Mutational analysis of an antibody Fv against a glutaredoxin domain-containing protein

The target is a glutaredoxin domain-containing protein from Verrucomicrobiota.

Target sequence: MKLYLKTWCPWCVAAREWLDMRGFGYELIDVEADRADYDEMIQLSGQSKTPTLVTREGVVLPDFGPEELEIFVARHGLKP

Starting Fv, with heavy (HC) and light (LC) chains each numbered sequentially: VH: QVQLVQSGAEVKKPGASVKVSCKASGYTFTKHLLNWMRQAPGQGLEWMGWILPIVSKATYADKFQGRVTFTLDTSISTAYMELSRLRSDDTAVYYCARVDSSIGDDDLIIDIWGQGTLVTVSS VL: DVVMTQSPLSLPVTLGQPASISCRSSQSLLYIDGNNALHWYLQKPGQSPQLLIYLASNRFSGVPDRFSGSGSGTDFTLKISRVEAEDVGVYYCMQDHGGSITFGQGTKLEIK

Structure prediction before any mutation:
């Protein structure tokens, strides 16, 4: 999974903690560090807010909080 | 009506602690970041930190690290700020304030402020 | 920490005349999306602060169009095209770049 984020964003910090506490693996992509990564997030999700999660299968969860993340993980059968 | 209503004025002695409450209404309490600021008499605004209620995650400004604690009671949509080891220069009006997460991308734009709580620290 | 510096700190203005307030940051407030993490607040006498301008140039809902914001990077300006009596108070710039917040010192606007 790829997690597009801004390292300082409170919702992004919450997303990292949620995933880390549950043992999920992900690639961290700091969209402030590279314009190409920012543009990729927009292309994949159709919007510019963080955090945005993209699974290996290409399923996108845009602009989410912990409640949306919990539902998404359950709905798509994602495992640590 | 989105509102933040704070507890009343307090008078404290040096070395004591104070706990200011901030009750939210008119919106989903857990979906918005809350900030705490203060303003000494005749002075400017000073940020103390924020709390993200849904995960009870707090960040404190360096100046207040170790003296301030942010807590919550989500069952009554209320946030608390406790400042310990009070000094006379902690005399200020203390504010809670909500971030509007619908404005801008990921910015911390404050749209609603509480009415303020005067804390006076005197011997 | 990002230091925010306002000028002037005191601004006496004749009713109906323009006013201009400068805010300078010690670091660039520009994000990758092209927005600047700079906002303007007004604290009227005896009141809590209220949002006027967000992201350098956007007027908040209900704010009169005589208020405008401009600037990018480190230098920002708030302008009032014609000062009215209700505009009296202290104006603060505020930055939130990188998740921490700092305010300028404030500019006290008074009618002379």
């Amino acid at each position: 999974m790829k997690l597009y984020l801004k390292t300082w964003c409170p919702w992004c910090v919450a997303a990292r903690e949620w995933l880390d506490m549950r043992g999920f693996g992900y690639e961290l992509i700091d969209v402030e560090a590279d314009r190409a990564d920012y543009d990729e997030m927009i292309q994949l999700s159709g919007q510019s807010k963080t955090p945005t999660l993209v699974t290996r299968e290409g399923v996108v969860l845009p602009d989410f909080g912990p409640e949306e993340l919990e539902i998404f993980v359950a709905r798509h059968g994602l495992k640590p | 009506q989105v509102q933040l209503v704070q507890s009343g004025a307090e008078v404290k002695k040096p070395g004591a602690s104070v706990k200011v409450s901030c009750k939210a209404s008119g919106y989903t309490f857990t979906k918005h970041l809350l900030n705490w600021m203060r303003q000494a008499p005749g002075q400017g605004l000073e940020w103390m930190g924020w709390i993200l209620p849904i995960v009870s995650k707090a960040t404190y400004a360096d100046k207040f690290q170790g003296r301030v604690t942010f807590t919550l009671d989500t069952s009554i949509s209320t946030a608390y700020m406790e400042l310990s080891r009070l000094r006379s220069d902690d005399t200020a009006v203390y504010y809670c304030a909500r971030v509007d997460s619908s404005i801008g991308d990921d910015d911390l734009i404050i749209d609603i402020w509480g009415q303020g709580t005067l804390v006076t620290v005197s011997s | 920490d990002v230091v925010m510096t306002q000028s002037p700190l005191s601004l006496p203005v004749t009713l109906g005349q323009p006013a201009s307030i400068s805010c300078r940051s010690s670091q660039s407030l520009l994000y990758i999306d092209g927005n600047n993490a700079l906002h303007w607040y007004l604290q009227k006498p005896g009141q809590s602060p209220q949002l006027l301008i967000y992201l350098a140039s956007n007027r908040f809902s209900g704010v009169p169009d005589r208020f405008s914001g401009s600037g990018s990077g480190t230098d920002f300006t708030l302008k009032i095209s014609r000062v009215e009596a209700e505009d009296v108070g202290v104006y603060y710039c505020m930055q939130d770049h990188g998740g921490s917040i700092t305010f300028g010192q404030g500019t006290k606007l008074e009618i002379k």

All structures and binding effects described here are computed and would need to be confirmed by experiment.

Trial 1 combines HC K57H in CDR-H2 with LC G99L in CDR-L3, and predicted affinity is lower than for the starting design, which remains the template. HC K57 forms a salt bridge with target E17, whereas histidine hydrogen-bonds to E17 and rests against target V13. The new leucine packs against target W8. Elsewhere, HC I103 gains contacts with target W11 and F64, while HC D105 leaves target S48 and K49. Losing the charge pair may outweigh the added packing, but the two mutations cannot be separated.

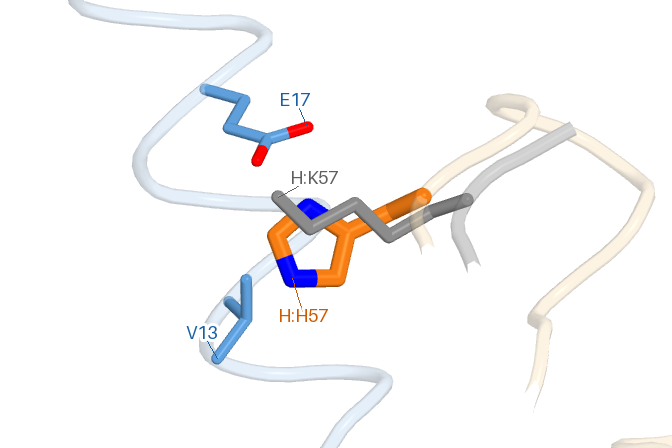
HC K57H with target V13 and E17, showing the old side chain in gray, the new one in orange and target residues in blue. In every panel, a dashed line is a polar contact in that particular model; a bond that most other predictions lack is treated as absent in the text.

Trial 2 tests HC D105S in CDR-H3 with LC H97K in CDR-L3 and ranks about the same, so the template stays. The aspartate hydrogen-bonds to target S48 and lies against S48 and K49; the serine bonds to target D63 instead. LC position 97 has no stable contact with either side chain, and LC I32 loses its backbone hydrogen bond to target E32. The polar contacts lost and gained may roughly balance.

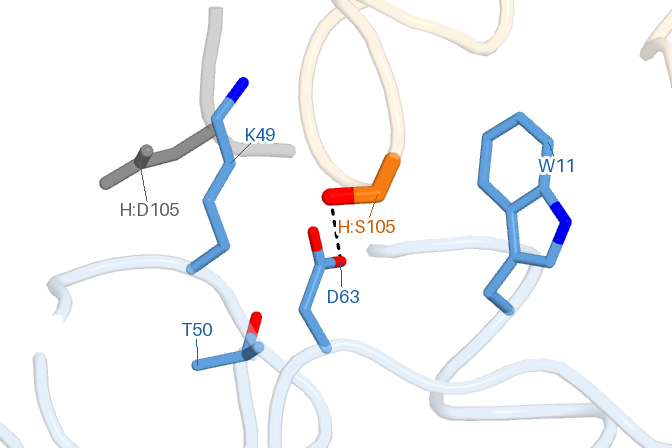
HC D105S with target W11, K49, T50 and D63, with the old binder superimposed on the new pose.

In trial 3, HC S102D in CDR-H3 leaves predicted affinity essentially unchanged and is not kept. The serine only grazes target K49, and the aspartate finds no lasting partner despite that nearby positive charge. HC D105 loses its contacts with target S48, and HC D106 its hydrogen bond to the backbone of target T50, at no evident cost.

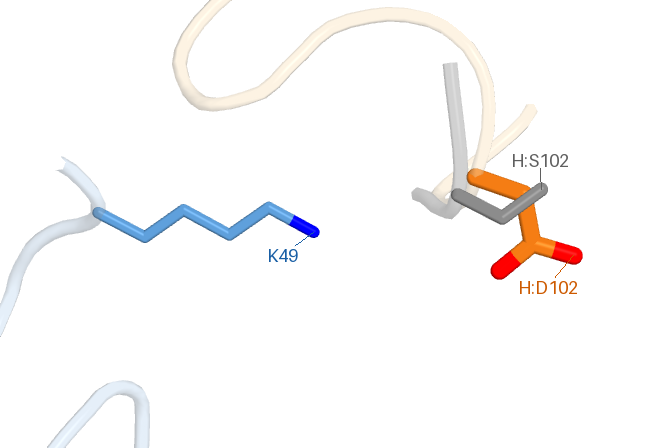
HC S102D with target K49.

Trial 4 introduces HC S102R and HC G104L, giving a poorer predicted binder than the template. Both original residues skim target K49. The arginine makes no consistent contact, while the leucine reaches target W11. HC L52 gains target A14 and HC D105 switches its hydrogen bond from target S48 to T50, but HC I54 loses target E67 and the salt bridge between HC K57 and target E17 breaks. The bulkier CDR-H3 may be disturbing the fit of CDR-H2.

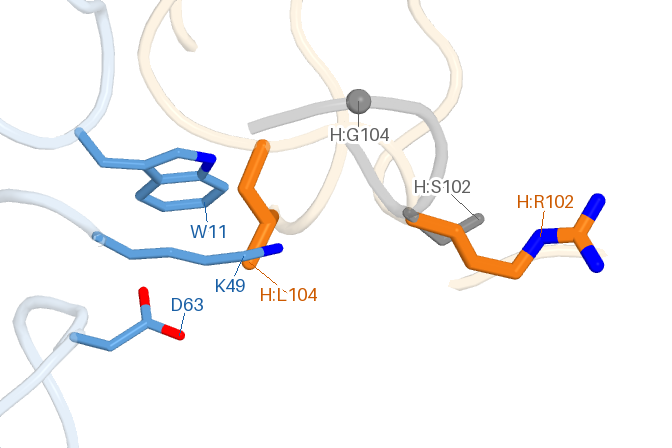
HC G104L and HC S102R with target W11, K49 and D63, with the old binder overlaid on the new pose.

With LC I32L in trial 5, the modelled interaction gets weaker, and the isoleucine is retained. This CDR-L1 residue sits against target E32, R35 and Y38, with backbone hydrogen bonds to E32 and R35. Leucine keeps only the Y38 contact. Farther away, HC L52 loses target P10 and HC D105 loses target S48. Because the two side chains are isomers, shape is the likely cause: the β-branched isoleucine may help hold the backbone where it can hydrogen-bond.

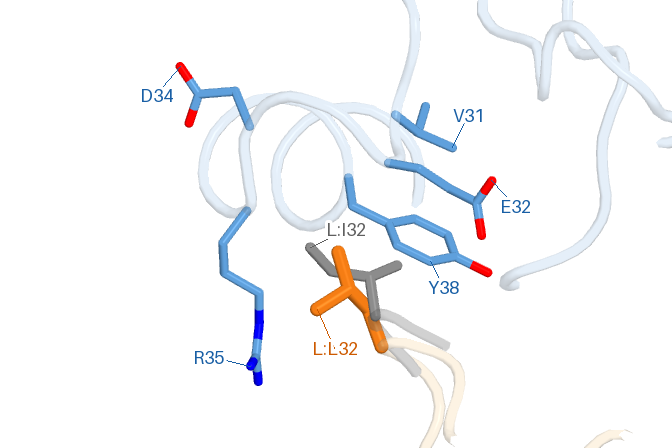
LC I32L with target V31, E32, D34, R35 and Y38.

Trial 6 places two aromatic residues in CDR-H3, HC S101F and HC G104Y, and ranks level with the template. In place of marginal contacts with target K49, the phenylalanine packs against target P10 and W11, and the tyrosine just reaches target K6. HC K31 gains a salt bridge with target E67. However, HC D105 leaves target S48 and K49 and approaches the similarly charged target D63, which could offset these gains. Neither mutation is kept.

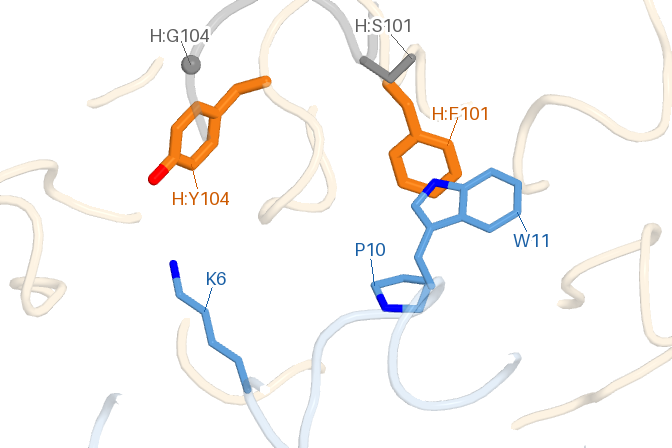
HC S101F and HC G104Y with target K6, P10 and W11.

Trial 7 pairs HC L33Y in CDR-H1 with HC L52F in CDR-H2; the variant is expected to be a weaker binder and is dropped. Like the leucines they replace, both rings contact target P10, and the phenylalanine keeps target W11 and adds A14. HC L108 also gains target W8. Against this, HC I54 loses target E67, HC D105 loses target K49, and HC D106 loses its bond to the target T50 backbone. Larger side chains around P10 may push other parts of the interface out of position.

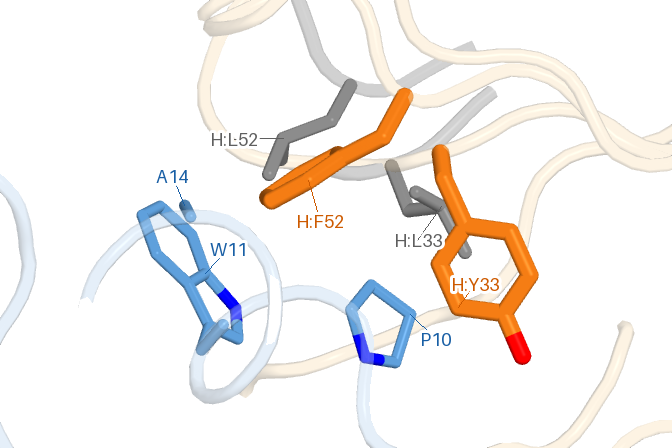
HC L52F and HC L33Y with target P10, W11 and A14.

In trial 8, HC S102M with LC Y31D gives similar predicted affinity, and the template stands. The methionine has no stable contact. LC Y31 lies against target W8 and E32, and its replacement brings a negative charge close to E32. The binder shifts, breaking the HC K57 salt bridge with target E17 but forming one between LC D33 and target K6. HC L52 and HC D106 also pick up target A14 and W8, respectively. This rearrangement may compensate for an apparently unfavorable local change.

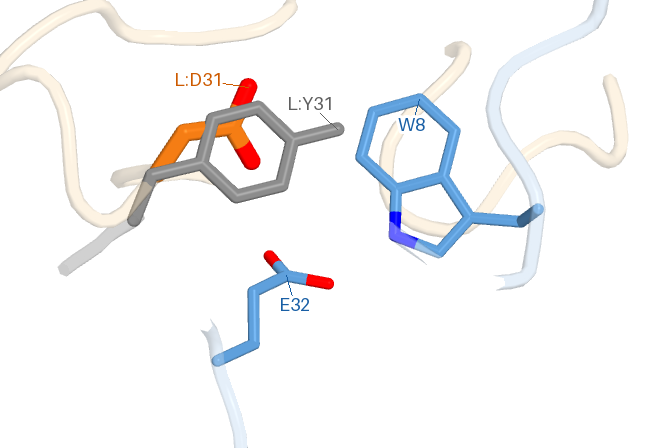
LC Y31D with target W8 and E32.

LC G98K, in trial 9, makes no appreciable difference to the ranking and is set aside. The CDR-L3 glycine hardly reaches target W8, whereas lysine packs against it. Meanwhile, target E32 loses its contact with LC Y31 and its backbone hydrogen bond with LC I32, and HC D105 no longer packs against target S48. The gain in one loop appears to be offset in others.

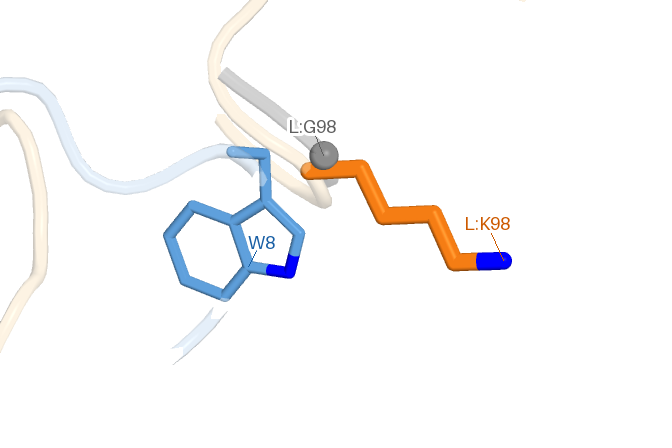
LC G98K with target W8.

Trial 10 combines HC S101Q and HC D105S, and predicted affinity is higher, making this variant the template. The glutamine, like the serine before it, only brushes target K49. HC position 105 gives up its hydrogen bond to target S48 and its packing against S48 and K49 for faint contacts with target C9, W11, T50 and D63. These contacts do not explain the gain. Removing a negative charge near D63 might help, but the same mutation brought no net benefit in trial 2, so the improvement belongs to the pair.

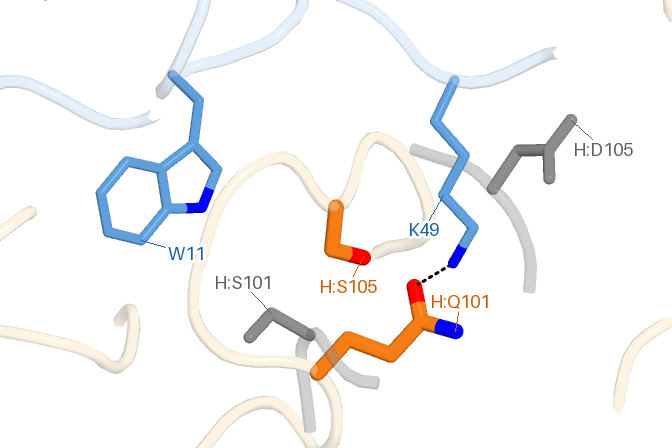
HC D105S and HC S101Q with target W11 and K49, with the old binder superimposed on the new pose.

Trial 11 makes the CDR-H2 mutation HC I54V, which ranks about the same as the new template and is not adopted. The shorter valine keeps target W11 and P66 but no longer reaches target E67, and neighboring HC V55 moves from target A14 to P66. Either β-branched hydrophobic residue seems adequate for this patch.

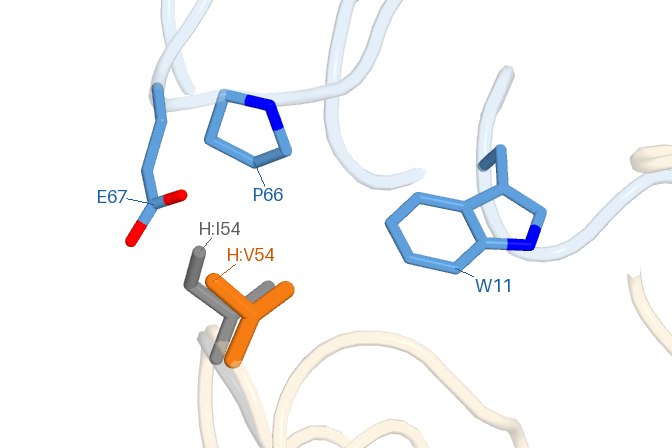
HC I54V with target W11, P66 and E67.

HC S105L and HC D106F, tested together in trial 12, weaken the modelled interaction and are discarded. HC D106 forms a salt bridge with target K6, hydrogen-bonds to both the backbone and side chain of target T50, and contacts target C9. Phenylalanine can make none of these polar bonds and only grazes target K49, while the leucine has no persistent contact. Loss of the aspartate network is the most plausible cause, although it is not tested alone.

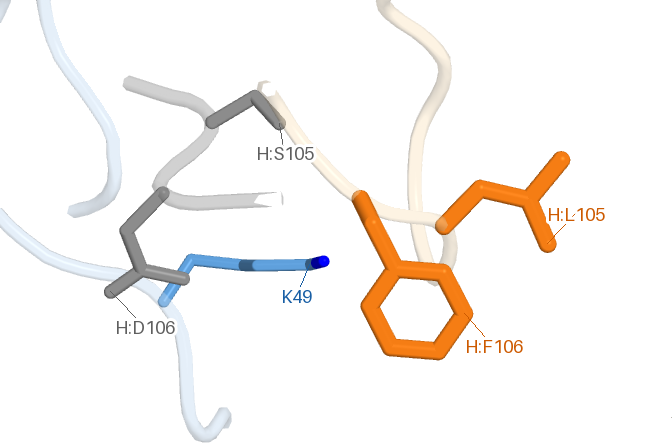
HC D106F and HC S105L with target K49, with the old binder overlaid on the new pose.

Trial 13 introduces HC T30H and HC L52R and ranks far worse, leaving the template in place. Before mutation, HC T30 in CDR-H1 is at the fringe of target W11, and HC L52 covers target P10 and W11. The variant cannot be placed reliably on the target, so its contacts are unknown. A long, charged arginine would be expected to suit that nonpolar surface poorly, though the histidine may also contribute.

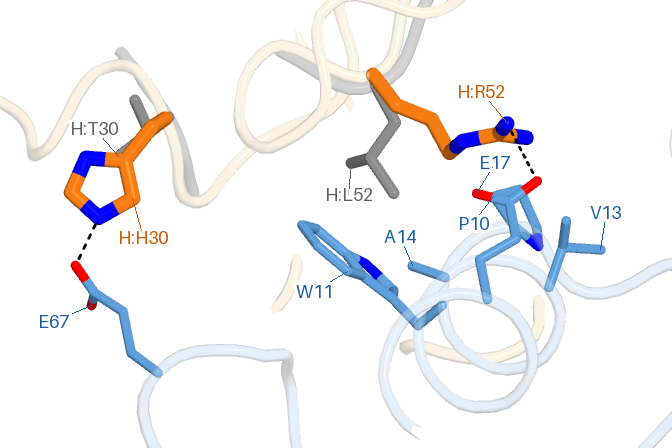
HC L52R and HC T30H with target P10, W11, V13, A14, E17 and E67.

In trial 14, HC L33W with HC D106Q gives much lower predicted affinity, and neither is retained. Tryptophan keeps target P10 and adds V13, but HC W50 loses P10, and HC L52 loses both P10 and W11. The neutral glutamine stays loosely near target K6 and T50 without the salt bridge or hydrogen bonds. New contacts, including a salt bridge from LC D33 to target K6, do not compensate. Crowding at P10 and loss of the carboxylate could both be responsible.

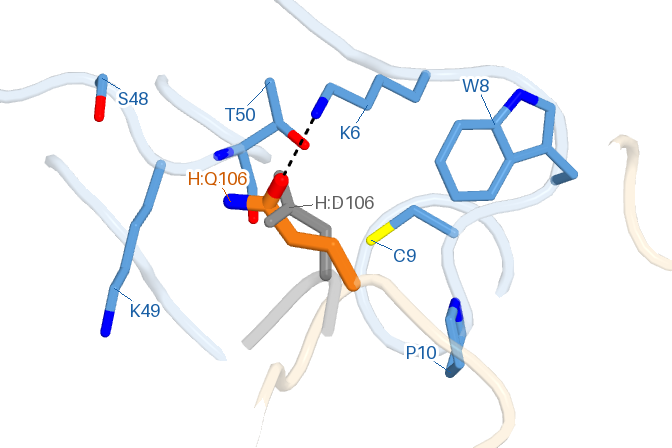
HC D106Q with target K6, W8, C9, P10, S48, K49 and T50.

Trial 15, HC L52S with HC S105T, yields a far poorer predicted binder and is rejected. No dependable model of the complex emerges, so only the old contacts offer a guide. HC S105 has just glancing contacts and threonine is a modest change, whereas serine at HC position 52 removes much of the nonpolar surface facing target P10 and W11. Together with trial 13, this suggests that the leucine matters, although neither trial isolates it.

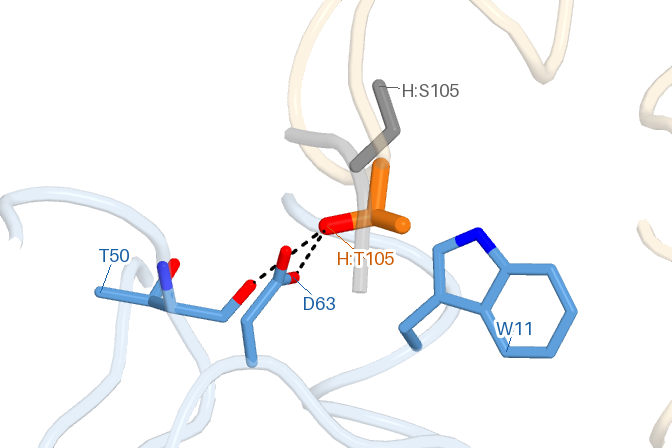
HC S105T with target W11, T50 and D63.

Trial 16 tests HC W50M in CDR-H2, and the modelled interaction gets stronger, so the mutation joins the template. Methionine rests on target P10, as tryptophan does. The new contacts arise in CDR-H3, where HC Q101 gains a backbone hydrogen bond to target K49 and HC D106 packs against the same lysine. A smaller, more flexible side chain may preserve the proline contact while letting that loop settle closer.

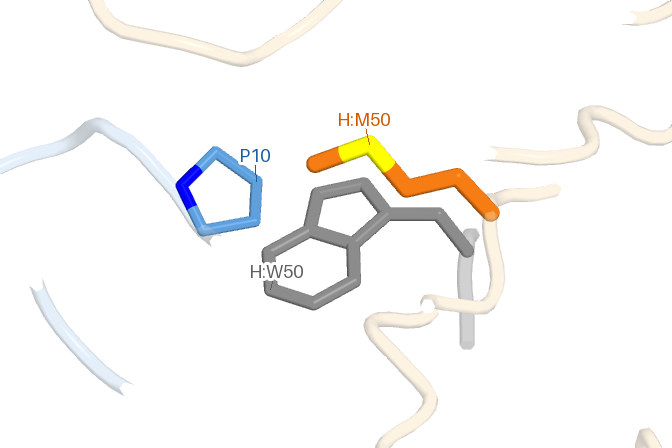
HC W50M with target P10.

With LC Y31W and LC G98E in trial 17, the design is expected to be a much weaker binder, and the template is unchanged. Tryptophan keeps the tyrosine's contacts with target W8 and E32, and glutamate lies more fully against W8 than glycine does. However, HC Q101 loses its hydrogen bond to target K49, HC D106 its packing against K49, and LC I32 its contact with target D34. Extra bulk or charge around W8 may displace the binder, but the contacts only partly account for so large a drop.

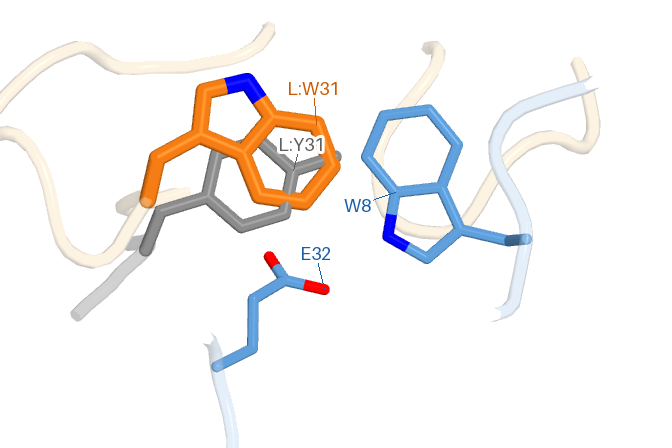
LC Y31W with target W8 and E32.

Trial 18 combines HC I54V with HC G104E and ranks better, so both are carried forward. Valine here retains target W11, P66 and E67. Where glycine only skims target K49, glutamate extends along target Q47, S48 and K49 and hydrogen-bonds to the backbone and side chain of S48. HC Q101 gains target W11, while LC I32 loses target Y38. Since HC I54V alone is neutral in trial 11, the glutamate is the likelier source of the gain, although that comparison uses an earlier template.

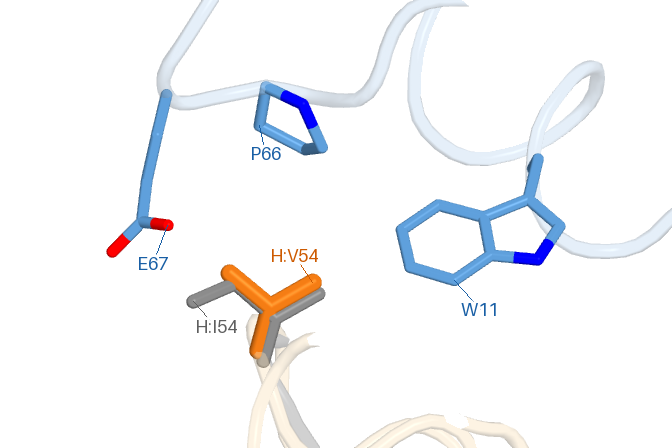
HC I54V with target W11, P66 and E67.

The trial 18 variant is the best design overall and ranks far better than the starting Fv, with a confidently predicted interface. It carries HC W50M, I54V, S101Q, G104E and D105S, and its LC is unchanged.

Final sequence: VH: QVQLVQSGAEVKKPGASVKVSCKASGYTFTKHLLNWMRQAPGQGLEWMGMILPVVSKATYADKFQGRVTFTLDTSISTAYMELSRLRSDDTAVYYCARVDQSIESDDLIIDIWGQGTLVTVSS VL: DVVMTQSPLSLPVTLGQPASISCRSSQSLLYIDGNNALHWYLQKPGQSPQLLIYLASNRFSGVPDRFSGSGSGTDFTLKISRVEAEDVGVYYCMQDHGGSITFGQGTKLEIK

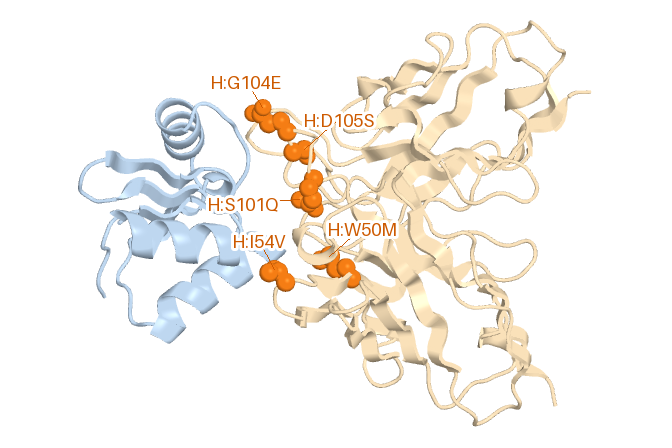
The whole final complex, with the target in pale blue, the binder in pale orange and side chains that differ from the start as orange spheres.

For this target, the predictions favor medium-sized hydrophobic side chains around target P10 and W11, supplied by HC L33, M50 and L52. Valine or isoleucine at HC position 54 extends this patch toward target P66. Beside it, they favor well-placed acidic residues in CDR-H3: HC D106 for target K6 and T50, and HC E104 for target S48, accompanied by glutamine at HC position 101 and serine at 105. An acid at HC position 102 finds no partner and adds nothing. At the edges, HC K57 and HC K31 supply positive charges for target E17 and E68, while LC Y31 covers target W8 and the β-branched LC I32 holds target E32 and R35.

The predictions disfavor leucine at LC position 32 and, on the evidence of paired mutations, large aromatics at HC position 33, replacement of HC L52 with aromatic, charged or small polar residues, and removal of the HC D106 carboxylate. The combinations of LC Y31W with LC G98E, HC K57H with LC G99L, and HC S102R with HC G104L are also best avoided. No variant that adds bulk against target W8 improves predicted affinity. The favored designs instead cover P10 and W11 without crowding them and keep the surrounding salt bridges and hydrogen bonds within reach.